# Substitutions in a minibinder against a Thiohalocapsa response regulator

The target was a response regulator from Thiohalocapsa.

Target sequence: MTEEQPVVLIADDSITNLHVLNNILRPHYHVKATRSGLRAVEIAVRDQPKAVLLDVMMPDLDGPDVCRRIKSQPGLEHTPVLFVTGSADDKVTTLCRAAGGAAVLTKPVDPKRLLAAVADLIATAAVADSTPGG

Starting binder sequence: MISFEELRRLVQAATEEELERFIDLSVRFVRRGEVDTRDPKAAAKFFVFFGFIEERGLSLEEAARFFSEGDERLGRAAEALLRRLAQ

Co-folded model of the target and the binder:
Amino acid sequence: MTEEQPVVLIADDSITNLHVLNNILRPHYHVKATRSGLRAVEIAVRDQPKAVLLDVMMPDLDGPDVCRRIKSQPGLEHTPVLFVTGSADDKVTTLCRAAGGAAVLTKPVDPKRLLAAVADLIATAAVADSTPGG
Amino acid sequence: MISFEELRRLVQAATEEELERFIDLSVRFVRRGEVDTRDPKAAAKFFVFFGFIEERGLSLEEAARFFSEGDERLGRAAEALLRRLAQ
């Protein structure tokens, strides 16, 4: 369809986790997936995703560092980043938010909650870009 | 856990063209770490195939030997993937 599905980037070092996220997202989004934090930054620059979903722990570049690098790129400063993590203790949440993450969800992921969160983040980012008044 | 039978059924149902797209996507993933899911049938096979391997802690070479003993078509697909990666 030329009403092209928005691109969503997912990064997680587990193929099984990428599979779960892809199954939830692919009916609504064009999904780009990677196991590599460094590759995630490259894909974000190339493909300009409308949202990025990051695992916190990846061996080459962890999620918070990926988030910081993405948001430092021209044109990606407002790209919403959602963290999906196996642990949502206060320290993890604080690190994710300090890196610029817009939300944190815990695994196992509820499909309806994930879809709602992604849609809300994309919509909020679009309004922020177009509506300075308030 | 992904079953061997689920993987067999996905590969057995695939056309030769669909298998080739699955192999191309898999080579790109192993070399570059990226999966583009625009071809959903190839992506589904990719996730099931590599998920099976990951869950069991297999190397790709170990998986190819296992598959060749259990299913000729799946074994040939795994061997084709290994041949492509050796280049």

All structures and binding outcomes described here were computed by a model, and none was measured.

## Candidate 1: F47R, F50R and E55Q

Relative to the starting design, F47R, F50R and E55Q together were predicted to strongly disfavor complex formation. In binder helix 3, Phe47 had rested against target Leu18, His19 and Asn22, Phe50 had covered target Ile15, and Glu55 had only grazed target Thr16. The variant could not be placed reliably. Charged arginines probably suited this partly nonpolar surface poorly, although no substitution was isolated.

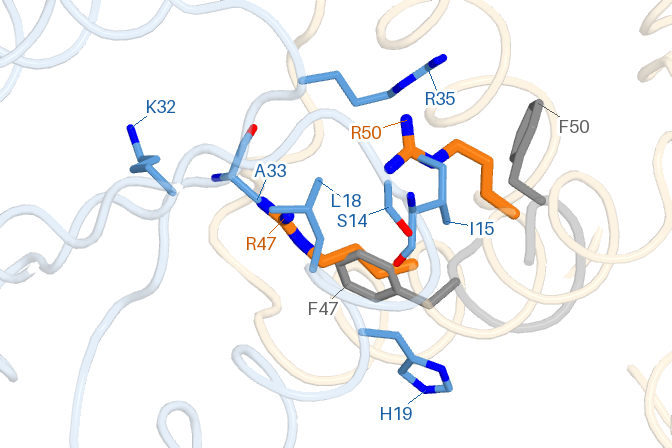
F47R and F50R overlaid on the parent's pose near target Ile15, Leu18 and His19, with old side chains gray, new ones orange and target residues blue. Only one of the repeated predictions is pictured each time, with dashes for its possible hydrogen bonds; only those that persist from model to model count as bonds in the text.

## Candidate 2: D36V, F50W and E54G

Our model suggested that D36V, F50W and E54G greatly hindered recognition of the target. Binder Asp36, in a loop, had formed a hydrogen bond with target His30 and a salt bridge with Lys32, while binder Glu54, in helix 3, had hydrogen-bonded to target Ser14, Ile15 and Thr16. No dependable pose emerged. Valine and glycine lacked the groups for those bonds, and tryptophan may have crowded target Ile15.

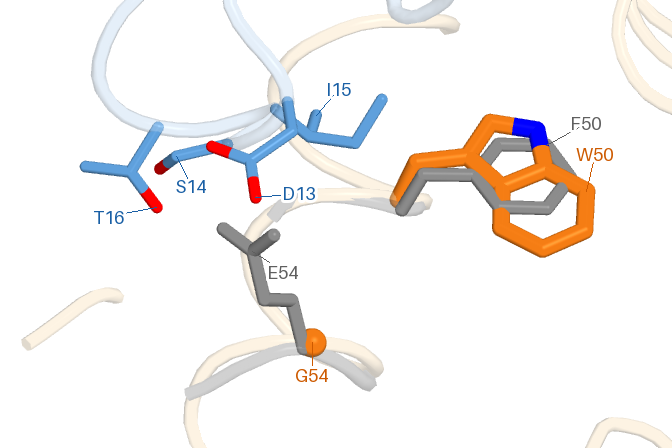
E54G and F50W overlaid on the parent's pose beside target Asp13, Ser14, Ile15 and Thr16.

## Candidate 3: T37W

T37W was expected to weaken the complex severely. Thr37, in the binder loop, had lain against target Asn22 and Val31, hydrogen-bonding to the Val31 backbone through both its own backbone and its hydroxyl. With tryptophan, the binder's position became uncertain. The bulky ring, lacking that hydroxyl, plausibly kept the loop from approaching the target strand.

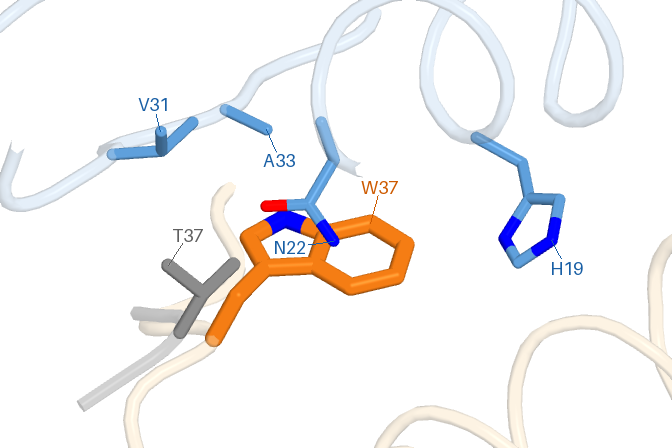
T37W with target His19, Asn22, Val31 and Ala33.

## Candidate 4: F46I

Relative to the parent sequence, still the starting design, F46I seemed to disfavor complex formation in the model. Phe46 in binder helix 3 had leaned on target Ile15, and the variant had no trustworthy placement. Isoleucine was also hydrophobic, so the reach or flat shape of the ring likely mattered.

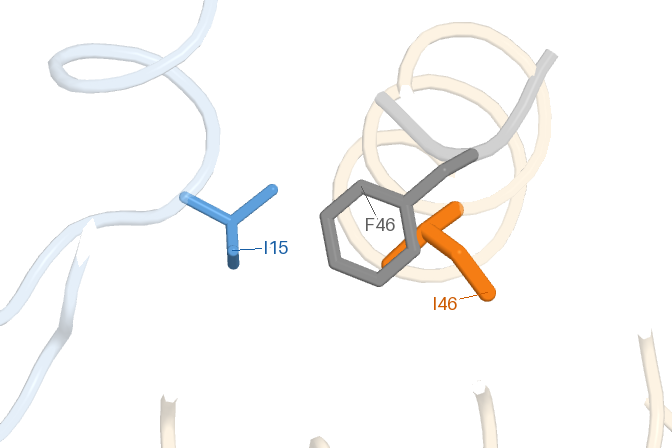
F46I beside target Ile15.

## Candidate 5: I23V

Our model suggested that I23V enhanced recognition of the target. Neither isoleucine nor the smaller valine made a persistent target contact from this position in binder helix 2, so the contacts did not explain the gain. I23V was carried forward into the parent sequence.

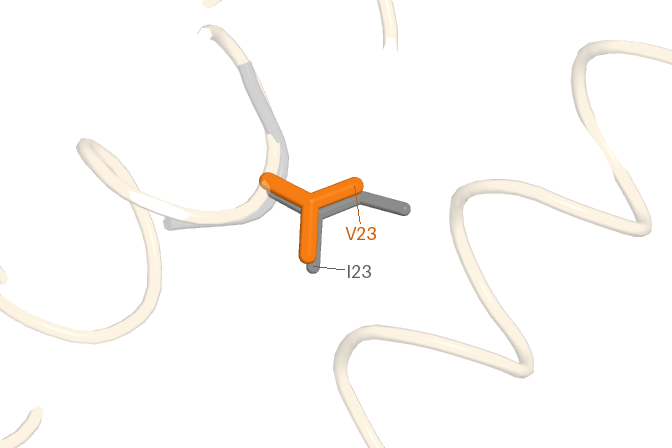
I23V, with no target residue near enough to be drawn.

## Candidate 6: D36I

D36I was expected to weaken the complex greatly. In the new parent, binder Asp36 had hydrogen-bonded to target His30 and nestled against Lys32 in a salt bridge. The variant found no reliable pose. Isoleucine could supply neither polar interaction, suggesting that nonpolar bulk was no substitute for the carboxylate.

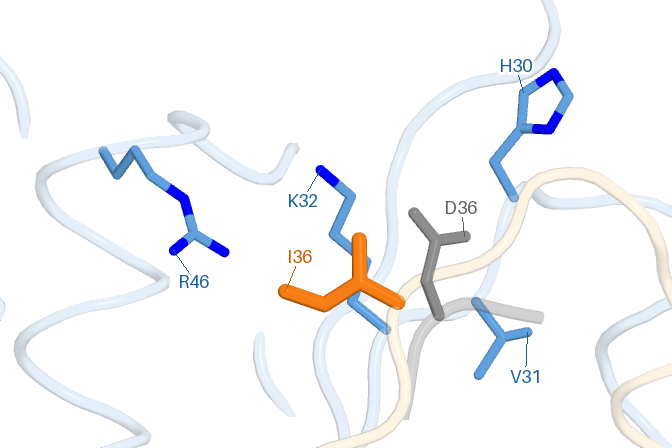
D36I with target His30, Val31, Lys32 and Arg46.

## Candidate 7: E54G

Relative to the parent sequence, E54G alone was predicted to strongly disfavor complex formation. Binder Glu54 had sat against target Ser14 and Ile15, hydrogen-bonding to Ser14 and to the backbone of Ile15 and Thr16. The glycine variant could not be positioned with confidence. Backbone amides at the start of a helix are good partners for a carboxylate, so the substitution probably removed a cap on this target helix. Glycine may also have loosened the binder's own helix.

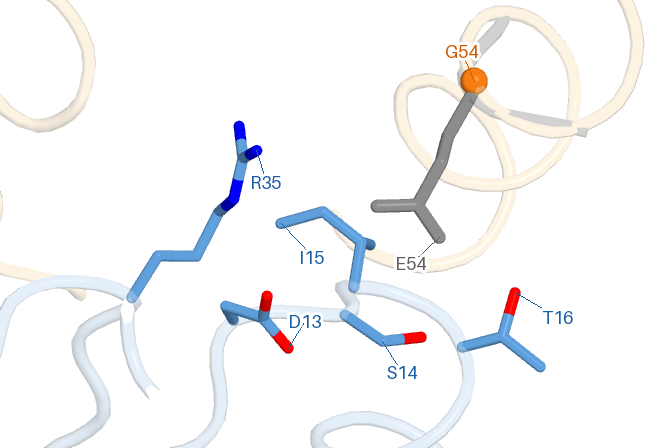
E54G overlaid on the parent's pose near target Ser14, Ile15 and Thr16.

## Candidate 8: P40W

Our model suggested that P40W did not appreciably affect recognition. Pro40 in binder helix 3 had only brushed target Arg26, and tryptophan did the same. A larger side chain apparently gained little at this fringe of the interface, and it was not kept.

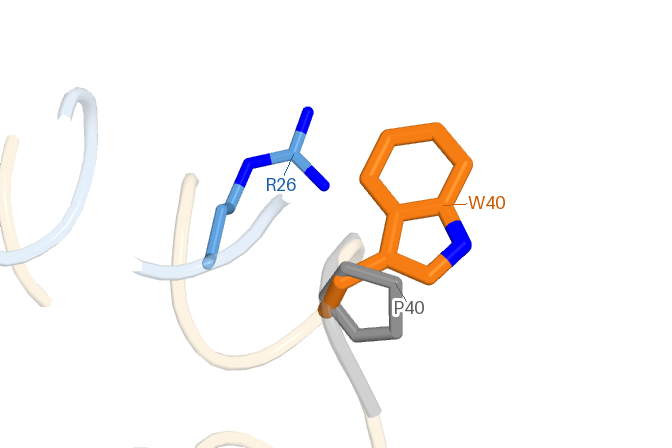
P40W beside target Arg26.

## Candidate 9: R32K, D36E and F47V

Together, R32K, D36E and F47V were expected to weaken the complex sharply. Arg32 in binder helix 2 had hydrogen-bonded through its backbone to target Arg39. Binder Asp36 had engaged target His30 and Lys32, and binder Phe47 had met target Leu18, His19 and Asn22. The variant's pose was unresolved. All charges were preserved, which pointed to size or shape without singling out any substitution.

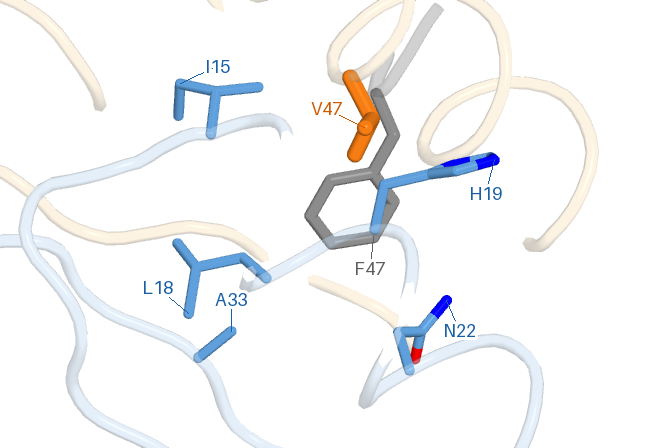
F47V with target Ile15, Leu18, His19, Asn22 and Ala33.

## Candidate 10: F47I

Relative to the parent sequence, F47I seemed to strongly disfavor formation of the modelled complex. The ring of binder Phe47 had spanned Leu18, His19 and Asn22 on the target helix, whereas isoleucine gave no dependable arrangement. A shorter, branched side chain probably could not cover the same surface.

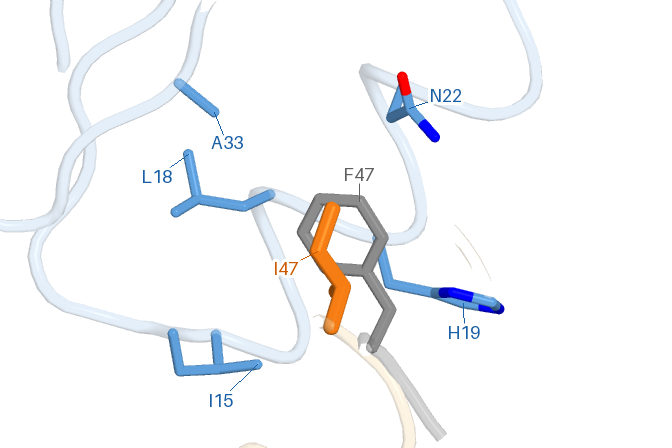
F47I facing target Leu18, His19 and Asn22.

## Candidate 11: R32D

Our model suggested that R32D greatly enhanced recognition of the target. Binder Asp32 retained the backbone hydrogen bond that arginine had made to target Arg39. In the starting design, binder Arg32 had also lain near the like charges of target Arg39 and Arg46. Reversing its charge probably suited this positive patch better, although no new salt bridge appeared. R32D joined I23V in the parent sequence.

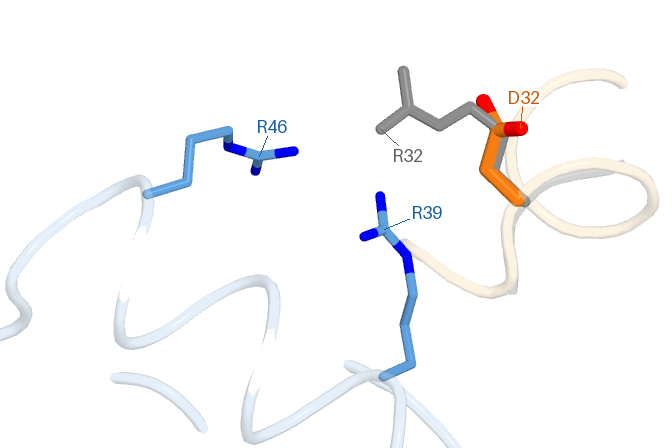
R32D with target Arg39 and Arg46.

## Candidate 12: L10I, A43S and V48Y

L10I, A43S and V48Y were expected to leave the complex essentially unchanged. Binder positions 10, in helix 1, and 43, in helix 3, had no lasting target contact before or after. Binder Val48, also in helix 3, had skimmed target His19, and tyrosine settled against it. The fuller contact brought no net gain in this combination, and the parent sequence was retained.

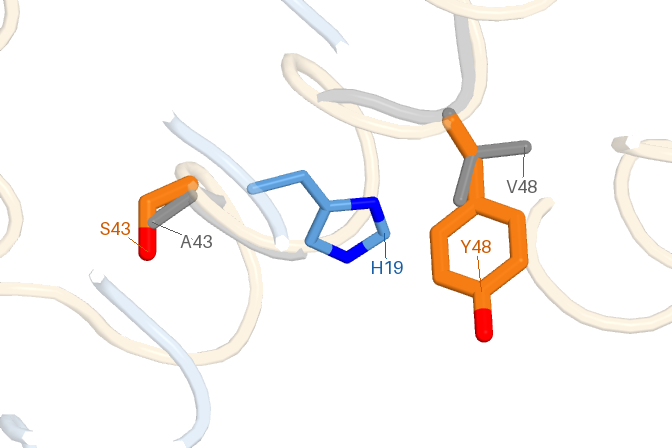
V48Y and A43S with target His19.

## Candidate 13: A13S

Relative to the parent sequence, A13S seemed to leave predicted complex formation unaffected. Neither alanine nor serine at this site in binder helix 1 engaged the target consistently, so the added hydroxyl presumably had little to offer. It was not carried forward.

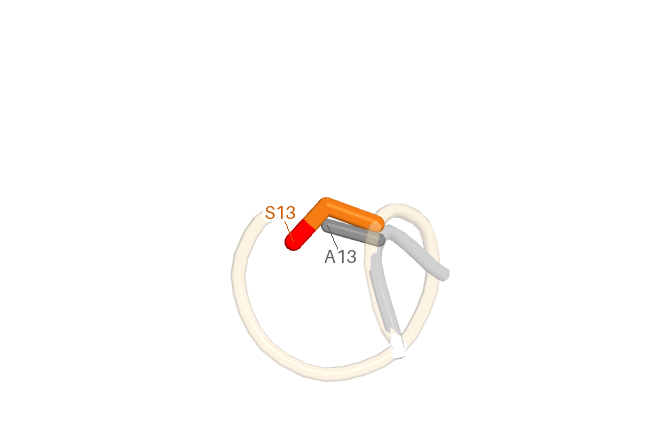
A13S, with no target residue close enough to appear.

## Candidate 14: F47L

Our model suggested that F47L severely hindered recognition. Binder Phe47 had again rested on target Leu18, His19 and Asn22, and the leucine variant could not be placed securely. Leucine branches farther from the backbone than isoleucine, yet both fared badly, strengthening the inference that this site needed a broad aromatic face.

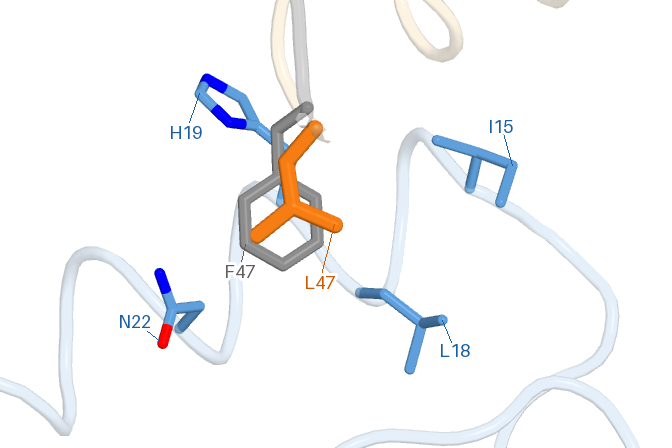
F47L with target Ile15, Leu18, His19 and Asn22.

## Candidate 15: Q12E, V48Y and G70R

Q12E, V48Y and G70R together were expected to strengthen the complex. Binder Tyr48 again lay against target His19, which valine had scarcely reached. Binder positions 12, in helix 1, and 70, in helix 4, made no sustained target contact in either form. Elsewhere, binder Asp36 lost its close packing with target Lys32 but kept the salt bridge.

V48Y had brought no net gain with different partners in candidate 12, so the improvement could not be assigned to tyrosine alone. All three substitutions entered the parent sequence.

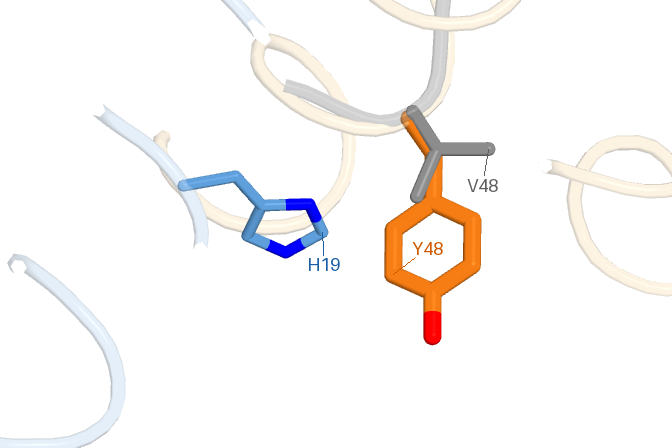
V48Y beside target His19.

## Candidate 16: D36L

Relative to the updated parent sequence, D36L was predicted to strongly disfavor complex formation. Binder Asp36 had still bonded to target His30 and Lys32, and leucine left the pose undetermined. Leucine resembled aspartate in outline but had no charge or hydrogen-bonding group, so the loss of polar chemistry was the likely cause.

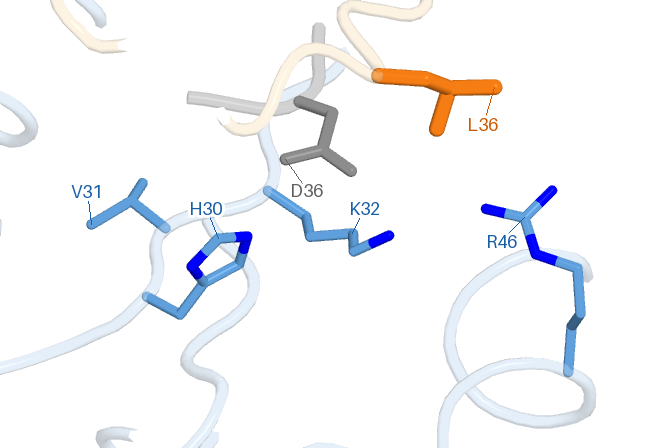
D36L with target His30, Val31, Lys32 and Arg46.

## Candidate 17: D36E

Our model suggested that D36E greatly hindered recognition. In place of aspartate's bonds to target His30 and Lys32, binder Glu36 made only glancing contact with His30. Neighboring binder Thr37 also lost its backbone pairing and packing with target Val31. Charge alone was apparently insufficient: one extra methylene seemed enough to disturb the loop's fit along the target strand. The substitution was not kept.

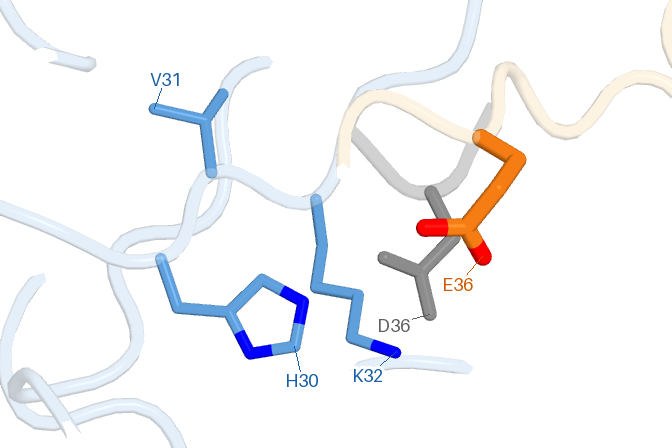
D36E with target His30, Val31 and Lys32.

## The final design

Candidate 15 was the best overall, carrying Q12E, I23V, R32D, V48Y and G70R. It was predicted to be far better than the starting design, and its interface was modelled with confidence.

Final binder sequence: MISFEELRRLVEAATEEELERFVDLSVRFVRDGEVDTRDPKAAAKFFYFFGFIEERGLSLEEAARFFSERDERLGRAAEALLRRLAQ

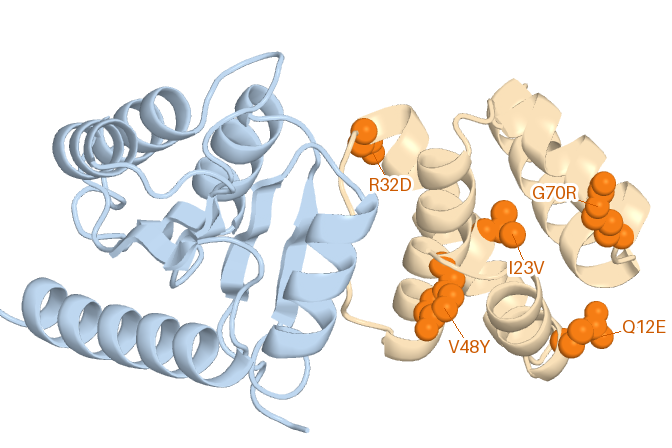
The whole final complex, with the target pale blue, the binder pale orange and side chains that differ from the start as orange spheres.

## What this target wanted from a binder

The predictions favored a binder loop fitted closely along the target strand from His30 to Thr34, with backbone hydrogen bonds from binder Gly33, Val35 and Thr37. Binder position 36 called for the short carboxylate of aspartate, and position 37 favored small, polar threonine over tryptophan.

Against the target helix, the predictions favored aromatic rings, with binder Phe46 on target Ile15 and binder Phe47 across target Leu18, His19 and Asn22. Binder Glu54 supplied the carboxylate at that helix's start. Binder Phe29 and Phe50 also met target Ile15, and binder Tyr48 met target His19, although their separate contributions were not isolated.

Near target Arg39 and Arg46, the model preferred aspartate to arginine at binder position 32, alongside the salt bridges of binder Glu34, which was never varied. The changes to avoid, according to the predictions, were replacing binder Phe46 or Phe47 with aliphatic residues, lengthening Asp36 or making it nonpolar, putting a bulky ring at Thr37, and removing the side chain of Glu54.